The target is a lumazine-binding protein from Weeksellaceae, or possibly one domain of it.

Target sequence: MENKNANSITDYEAIINTMKTYTEGFRTGDTKIFNDVFTKDAVMYGYWNGHFVEGSIENLYASVKQAGAAPNIISHVSILDKTTTTALVRNEVEANATGDNFTEFHSLIKEGDVWKIVSKVFHKYDH

Starting nanobody, numbered sequentially along the chain: QVQLQESGGGLVQPGGSLRLSCAASGFTSSIKIMGWFRQAPGKEREFVAASLLYYPPTNYADSVKGRFTISTDNAKNTVYLQMNSLNSGDTAVYYCAAARSSKLTNVGPEDFDYWGQGTQVTVSS

Computed backbone of the complex, before any changes:
Amino acid sequence: MENKNANSITDYEAIINTMKTYTEGFRTGDTKIFNDVFTKDAVMYGYWNGHFVEGSIENLYASVKQAGAAPNIISHVSILDKTTTTALVRNEVEANATGDNFTEFHSLIKEGDVWKIVSKVFHKYDH
Amino acid sequence: QVQLQESGGGLVQPGGSLRLSCAASGFTSSIKIMGWFRQAPGKEREFVAASLLYYPPTNYADSVKGRFTISTDNAKNTVYLQMNSLNSGDTAVYYCAAARSSKLTNVGPEDFDYWGQGTQVTVSS
């Protein structure tokens, strides 16, 4: 059985707002913001300067705390697909705190009434 | 299958500095974090510092922040602990530790898979 509730506009807007809150954490350098957007056991994967990075999303929080705010950060979010409880998001990111640019893929879950990121998979560009 | 070898311990006067080194050998490709713990007589082994090998963040115990610096030389599979402004409370056996997990925060001895033999640091006037 499939109905419009699986693709409600409200859920699309909520997913986008989660990703905007995610970007705000980087912009301000306030890592407490990430508690509102990631699940407790969220994970991250990607390559950093040629080396495979994996593990708890808390390593991202520590990295942001050390790097500080990114006042010029900008992003563009595309929802690739969703269900009533899951979502896949592509996020383009420019000008983080270290001046790096990324293409990111995020998986989200609806936890109660809130959409949260369960995984971050990132591609870091040179320059 | 991973061996950790510490060096650099010794006797130092208060206010002095020491640099500890720890080289990893064996199946080192599985290691994500290296760090340091210490154990004073009659005390439990306590966290000092840890670093992810391939991602920027480091973590320090509050008692050593600003005085100790952890760094890595990934080409040599080596972690260092630069200890400045030493005081008598820093007297302990210092253990190098490594883990296959990437957990950097709220870490205890149970989060680490491999341990060195320990090197004595003694701060005395």
């Amino acid at each position: 059985m499939e109905n419009k509730n699986a693709n409600s506009i409200t859920d699309y807007e909520a997913i986008i707002n989660t990703m905007k809150t995610y970007t705000e954490g980087f912009r301000t350098g306030d890592t407490k913001i990430f508690n509102d957007v990631f699940t407790k056991d969220a994970v991250m994967y990607g390559y950093w300067n040629g080396h495979f990075v994996e593990g708890s999303i808390e390593n991202l929080y520590a990295s942001v705390k050390q790097a500080g705010a990114a006042p010029n950060i900008i992003s563009h979010v595309s929802i690739l697909d969703k269900t009533t409880t899951t979502a896949l998001v592509r996020n383009e990111v420019e000008a983080n705190a270290t001046g790096d640019n990324f293409t990111e893929f995020h998986s989200l879950i609806k936890e109660g009434d809130v959409w949260k990121i369960v995984s971050k998979v990132f591609h870091k560009y040179d320059h | 299958q991973v061996q950790l070898q510490e060096s650099g311990g010794g006797l130092v006067q208060p206010g002095g500095s020491l640099r500890l080194s720890c080289a990893a050998s064996g199946f080192t490709s599985s290691i994500k974090i290296m760090g340091w713990f210490r154990q004073a007589p009659g005390k439990e082994r306590e966290f000092v510092a840890a670093s992810l090998l391939y991602y920027p963040p480091t973590n320090y115990a509050d008692s050593v922040k600003g005085r100790f610096t952890i760094s890595t030389d990934n080409a040599k599979n080596t972690v260092y602990l630069q200890m400045n402004s030493l005081n008598s409370g820093d007297t302990a056996v210092y253990y190098c530790a490594a883990a296959r997990s990437s957990k950097l925060t709220n870490v205890g001895p149970e989060d680490f898979d491999y341990w060195g033999q320990g090197t004595q640091v003694t701060v005395s006037s």

Every structure and binding outcome described here is computed rather than measured.

Round 1: What happens when the nanobody's CDR2 loop takes L52E, Y54G, Y55W and P56V? Its Leu52 rests against the target's Asn59, Tyr54 against His51 and Pro56 against Trp48, while Tyr55 spans target Met44, Trp48, Val53, Asn59 and Ser63.

Result: Predicted binding is far weaker than for the starting design, which remains the running best. No reliable complex emerges, so the loss cannot be traced to any one replacement.

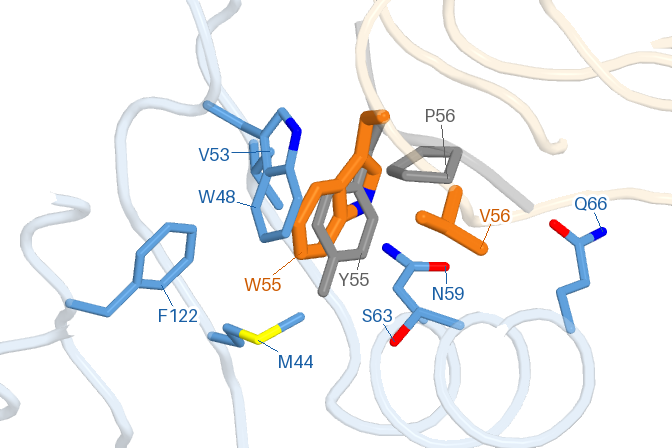
Y55W and P56V, with old side chains in gray, new ones in orange and target residues, including Met44, Trp48 and Val53, in blue. The close-ups each come from a single predicted structure, whose polar contacts are dashed; the discussion ignores those that don't recur across predictions.

Round 2: How does the pair L52P and L104Q fare? Binder Leu52 lies against target Asn59, and Leu104, in CDR3, only grazes target Asn59 and Ala62.

Result: The pair is predicted to be very damaging, and the nanobody's placement becomes uncertain. Proline restricts the backbone and may distort CDR2, though the glutamine could also contribute.

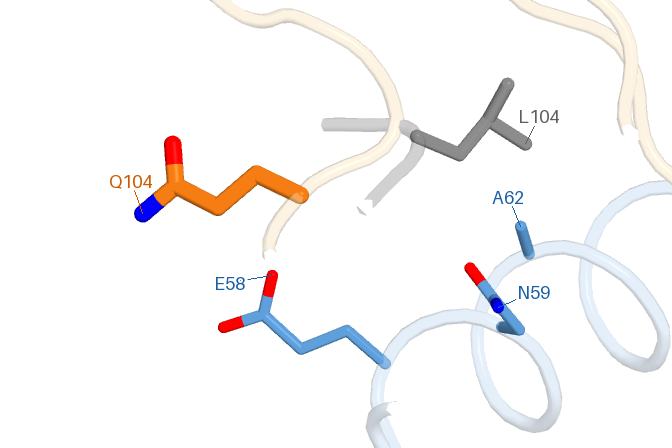
L104Q overlaid on the earlier design's pose, beside target Glu58, Asn59 and Ala62.

Round 3: What do Y55F and P57A do in CDR2? Tyr55 covers the target's Met44, Trp48, Val53, Asn59 and Ser63, and Pro57 sits against the helical target residues Ala62 and Ser63.

Result: Together they are predicted to boost binding greatly, and both enter the running best. Phe55 keeps all the tyrosine's partners except Asn59, Ala57 keeps those of the proline, and the backbone of binder Pro56 gains a hydrogen bond to target Ser63. Removing the second of two consecutive prolines may let the loop settle against the helix, although neither replacement is tested alone.

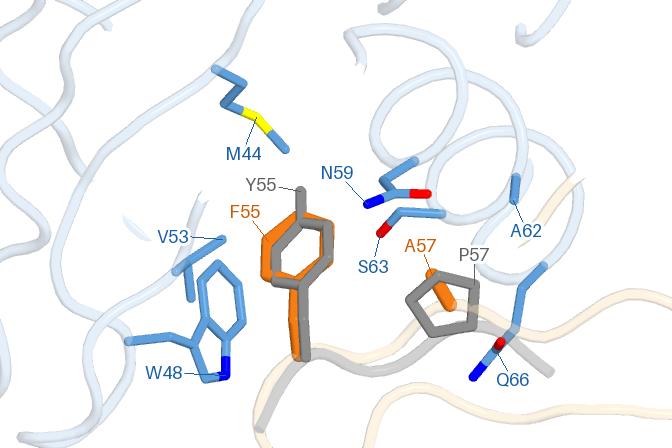
Y55F and P57A among target residues including Trp48, Val53, Ala62 and Ser63.

Round 4: What comes of combining K32D, L52G, Y54I and F55L? Lys32, in CDR1, forms a salt bridge with target Glu54. Binder Leu52 and Tyr54 meet target Asn59 and His51 respectively, and Phe55 lies on target Met44, Trp48, Val53 and Ser63.

Result: The variant is far inferior by the score. It has no dependable pose to inspect, but aspartate would be expected to repel Glu54, and the smaller CDR2 side chains offer less surface for packing.

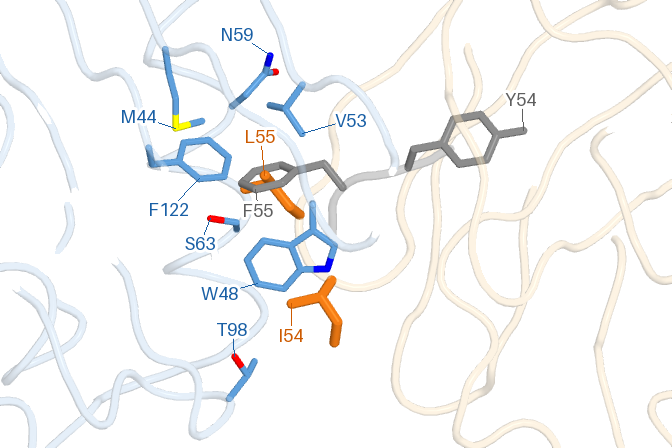
F55L and Y54I, with target residues including Met44, Trp48 and Val53.

Round 5: How does the interface respond to two small polar residues, F55S and P56T? Binder Phe55 and Pro56 both touch target Trp48 and Ser63, and the phenyl ring also reaches Met44 and Val53.

Result: The change is computed to be highly unfavorable. The model cannot place the nanobody with confidence, plausibly because serine cannot cover a largely hydrophobic patch and threonine lacks proline's rigidity.

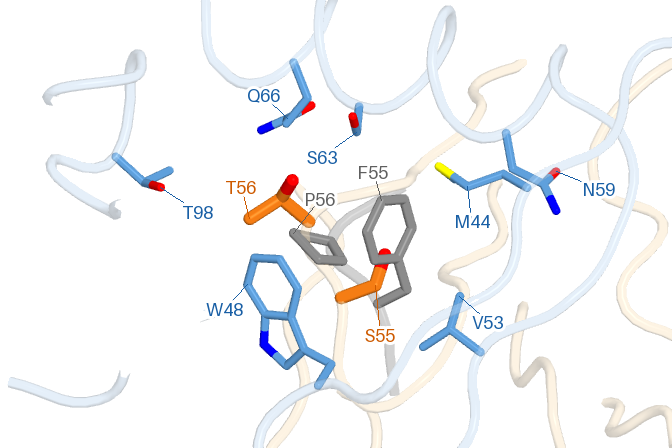
F55S and P56T near target Met44, Trp48, Val53 and Ser63.

Round 6: What if those positions stay hydrophobic, with F55L and P56F? Binder Phe55 occupies the target patch around Met44, Trp48 and Val53, while Pro56 leans on Trp48 and hydrogen bonds to Ser63.

Result: These replacements are predicted to diminish binding sharply, leaving no trustworthy arrangement of the two proteins. Greasy side chains alone seem insufficient here, which suggests that shape matters too.

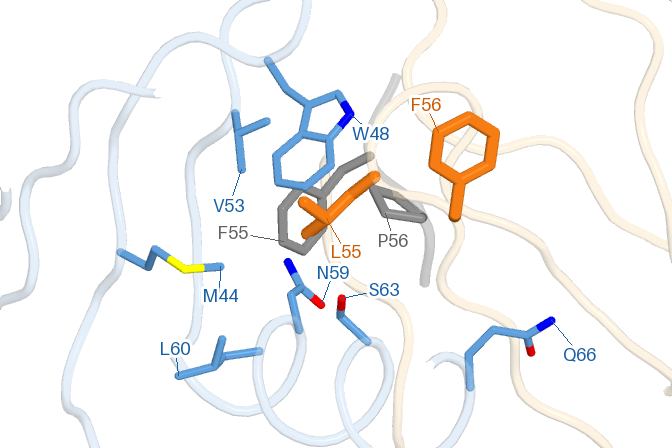
F55L and P56F alongside target Met44, Trp48, Val53 and Ser63.

Round 7: What is the effect of A57I and T58Q? Binder Ala57 nestles against target Ala62 and Ser63, and Thr58 hydrogen bonds to target Gln66 through both backbone and side chain.

Result: Predicted binding is much weaker, and the new contacts cannot be assigned reliably. Isoleucine may crowd the helix, and glutamine may be too long to reproduce threonine's hydrogen bond.

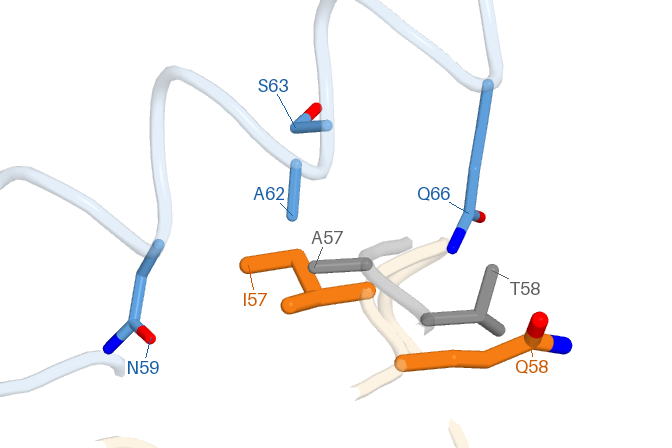
A57I and T58Q facing target Asn59, Ala62, Ser63 and Gln66.

Round 8: Where do L52I and S102G lead? Binder Leu52 touches target Asn59. Ser102, in CDR3, hydrogen bonds through its backbone to the same asparagine and through its hydroxyl to the backbone of target Glu54.

Result: By the score, this design is far inferior to the running best. Ile52 still meets Asn59, Gly102 keeps the backbone bond, and binder Ala57 gains a backbone hydrogen bond to target Gln66. The bond to Glu54 disappears with the hydroxyl, a plausible cost alongside glycine's flexibility and isoleucine's different branching.

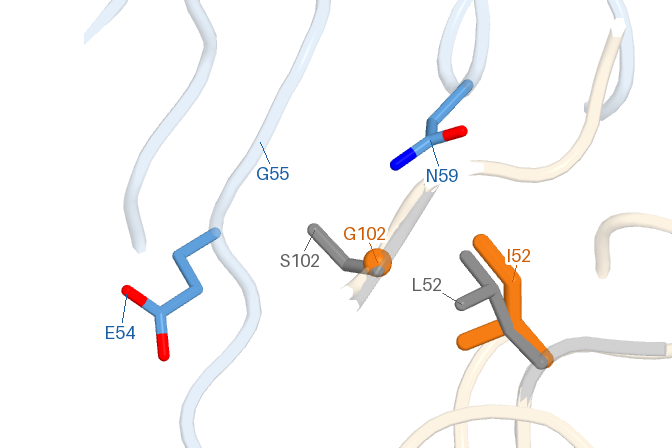
S102G and L52I with target Glu54, Gly55 and Asn59.

Round 9: How do Y54S, A57I, S102R and L104S work together? In CDR2, Tyr54 contacts target His51, and Ala57 contacts Ala62 and Ser63. In CDR3, Ser102 bonds to target Glu54 and Asn59, while Leu104 skims Asn59 and Ala62.

Result: The set is predicted to be severely damaging and yields no convincing complex. Larger residues at 57 and 102 may not fit where small ones approach the target closely, but the other replacements could matter as much.

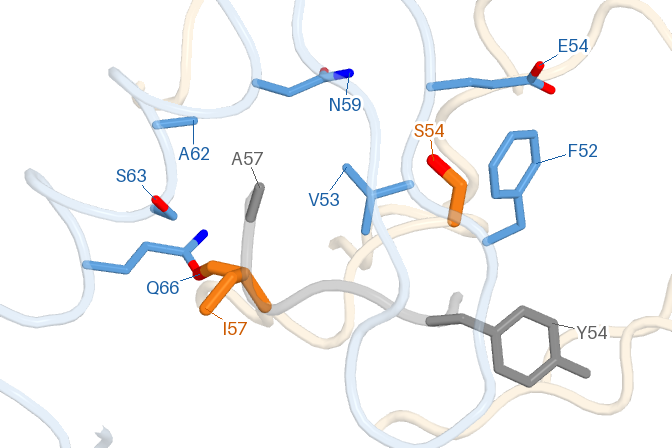
A57I and Y54S, with target residues including Phe52, Val53, Ala62 and Ser63.

Round 10: What about Y54N and A57S? The binder's Tyr54 lies against target His51, and its Ala57 against target Ala62 and Ser63.

Result: The pair is computed to be strongly unfavorable. Asn54 still reaches His51, while Ser57 keeps Ser63, loses Ala62 and adds a hydrogen bond to the backbone of target Asn59. That bond may not repay the loss of aromatic and nonpolar packing, since polar groups must shed water to enter an interface.

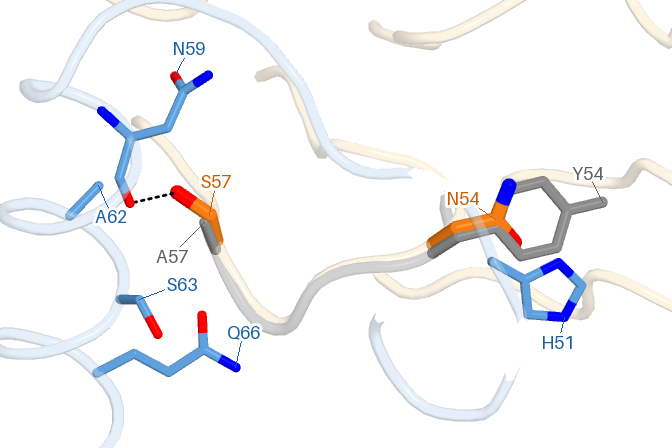
A57S and Y54N beside target His51, Asn59, Ala62 and Ser63.

Round 11: What follows from Y54W and L104I? Binder Tyr54 has target His51 as its partner, and Leu104 makes only glancing contact with target Asn59 and Ala62.

Result: Predicted binding is weaker, though the drop is smaller than in the previous round. Trp54 stays on His51 and Ile104 remains peripheral, so the contacts do not explain the decline.

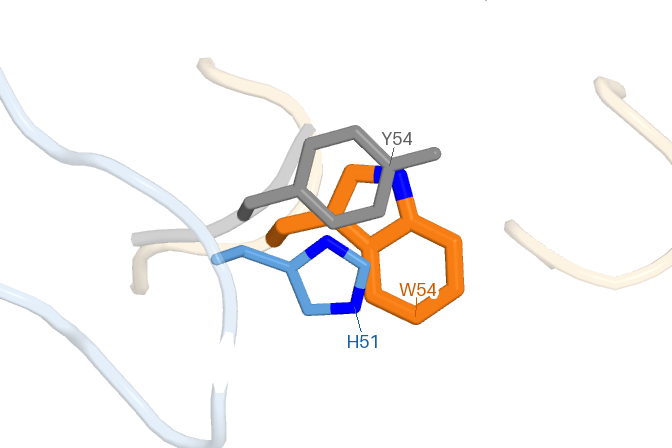
Y54W next to target His51.

Round 12: How does the design take F55L with T58I? Binder Phe55 presses on target Met44, Trp48, Val53 and Ser63, and Thr58 hydrogen bonds to target Gln66.

Result: The combination is predicted to diminish binding greatly, and no pose can be trusted. Leucine lacks the flat ring and isoleucine the hydroxyl, so two separate anchors may be weakened at once.

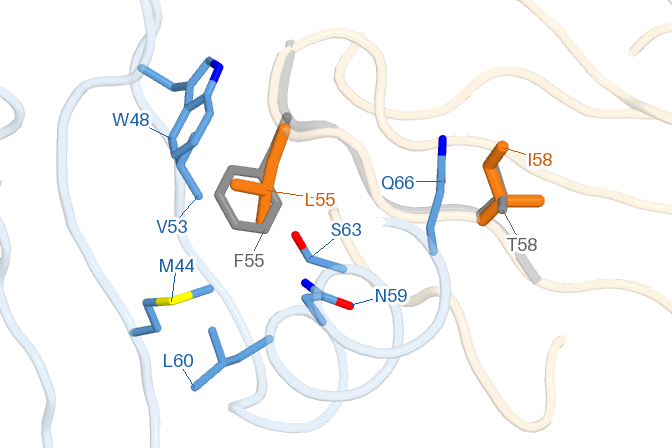
F55L and T58I among target residues including Met44, Trp48, Val53 and Gln66.

Round 13: What do K32I, Y54R, P56S and L104T bring? Binder Lys32 pairs with target Glu54, Tyr54 with His51, and Pro56 with Trp48 and Ser63, while Leu104 brushes target Asn59 and Ala62.

Result: This variant is much inferior by the score, with an unresolved binding geometry. Isoleucine cannot make the salt bridge and serine could loosen CDR2, but the individual effects cannot be separated.

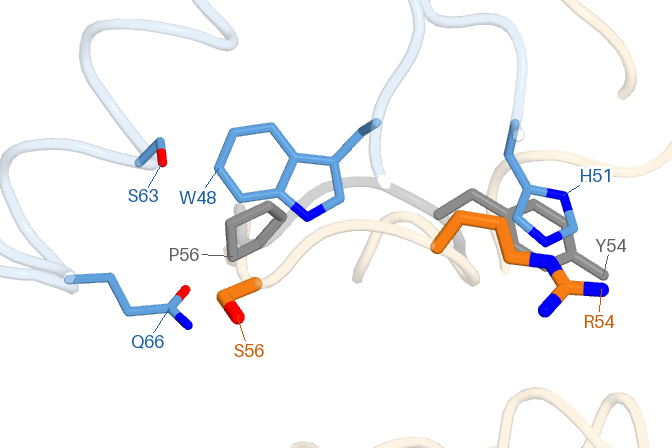
Y54R and P56S superimposed on the earlier design's pose, near target Trp48, His51, Ser63 and Gln66.

Round 14: What happens with four aromatic replacements, P56H, T58W, S102Y and T105H? Binder Pro56 touches target Trp48 and bonds to Ser63, Thr58 bonds to Gln66, and Ser102 to Glu54 and Asn59. Binder Thr105, hydrogen bonded to target Glu58 at the start, hardly reaches it in the running best.

Result: Far weaker binding is predicted, without a credible docked structure. The rings may simply be too large for sites that held compact residues.

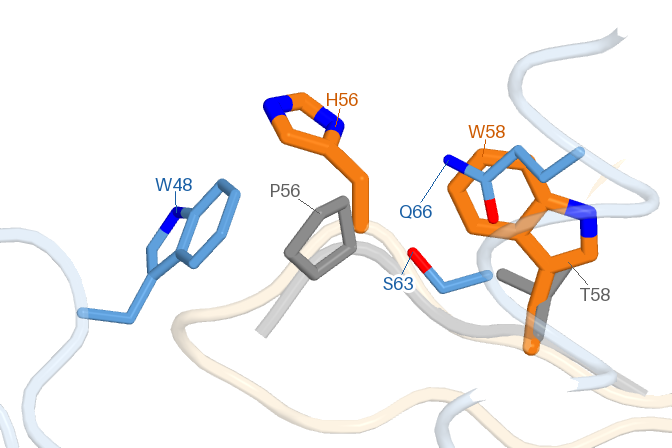
P56H and T58W laid over the earlier design's pose, with target Trp48, Ser63 and Gln66.

Round 15: How do L52V and P56E compare with the running best? Binder Leu52 abuts target Asn59, and Pro56 rests on target Trp48 with its backbone bonded to Ser63.

Result: They are computed to be very unfavorable, and the nanobody's position is left in doubt. Glutamate may be a poor neighbor for the nonpolar face of Trp48, and valine has less reach than leucine.

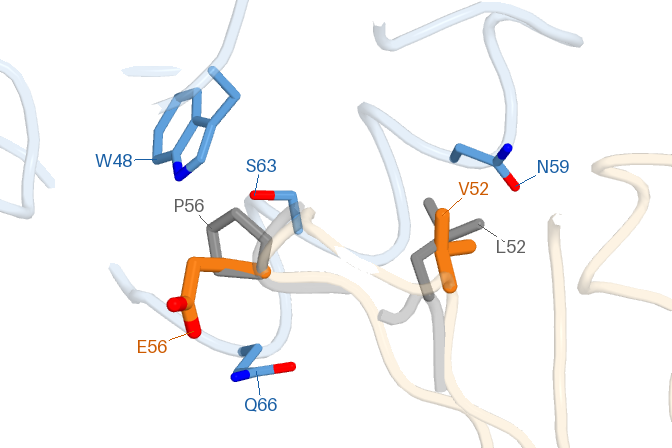
P56E and L52V near target Trp48, Asn59, Ser63 and Gln66.

Round 16: What is the outcome of I33T, F55Y, T58S and T105V? Ile33, in CDR1, has no consistent target contact. Binder Phe55 covers target Met44, Trp48, Val53 and Ser63, Thr58 bonds to target Gln66, and Thr105 just grazes target Glu58.

Result: The set is predicted to be advantageous, and all four replacements pass into the running best. Val105 now sits against Glu58, Tyr55 and Ser58 preserve their predecessors' contacts, and Thr33 still has no steady partner. Valine may suit the nonpolar stem of the glutamate, though no single replacement can take the credit. The return of tyrosine also hints that losing its hydroxyl was not essential in round 3.

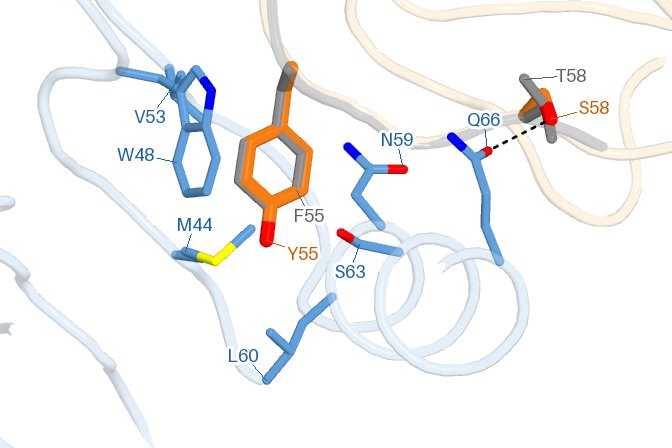
F55Y and T58S with target residues including Met44, Trp48, Val53 and Gln66.

Round 17: What difference do P56I and V105H make? Binder Pro56 contacts target Trp48 and hydrogen bonds to Ser63, while Val105 lies against target Glu58.

Result: They are predicted to diminish binding substantially, so neither is kept. Ile56 retains the proline's contacts and also touches target Gln66, and His105 still meets Glu58. The contacts do not account for the drop, though losing proline's constraint on the loop is one possible cause.

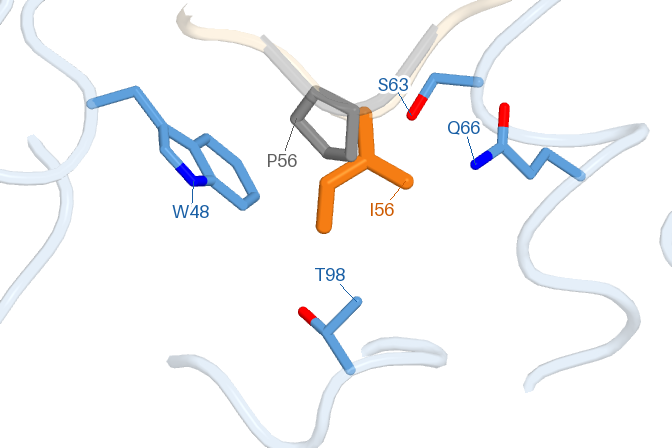
P56I beside target Trp48, Ser63, Gln66 and Thr98.

The best design overall comes from round 16 and differs from the start by I33T, P57A, T58S and T105V. It is far superior to the starting nanobody by the score, and its interface is predicted with moderate confidence.

Final sequence: QVQLQESGGGLVQPGGSLRLSCAASGFTSSIKTMGWFRQAPGKEREFVAASLLYYPASNYADSVKGRFTISTDNAKNTVYLQMNSLNSGDTAVYYCAAARSSKLVNVGPEDFDYWGQGTQVTVSS

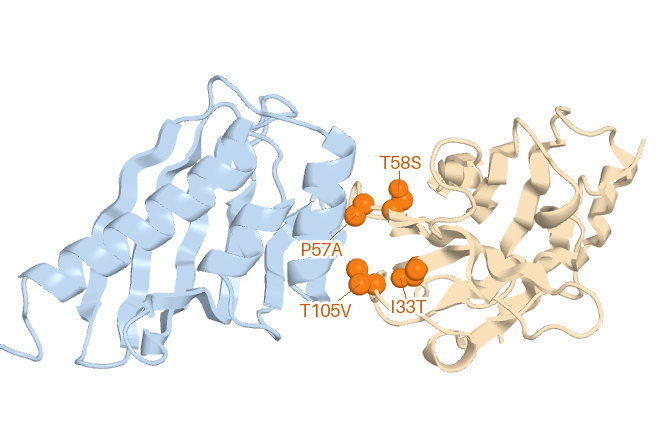
The whole final complex, with the target in pale blue, the binder in pale orange and side chains that differ from the start as orange spheres.

For this target, the predictions favor an interface carried mainly by CDR2. Binder position 55 suits tyrosine or phenylalanine, spread over target Met44, Trp48, Val53 and Ser63. Beside it, the preferred residues are proline at 56, against target Trp48 and backbone bonded to Ser63, a small alanine at 57 against the helix, and serine or threonine at 58 to hydrogen bond with target Gln66. Binder Leu52 and Tyr54 are worth keeping against target Asn59 and His51.

Around that core, the favored design has a positive Lys32 opposite target Glu54, a Ser102 linking the backbone of target Glu54 with Asn59, and a compact Val105 against target Glu58. The predictions argue against removing the ring at 55, replacing Pro56, adding bulk at 57, 58 or 102, and giving up the salt bridge or the Ser102 hydroxyl. Because every round changes several residues together, each of these preferences is an inference from combinations.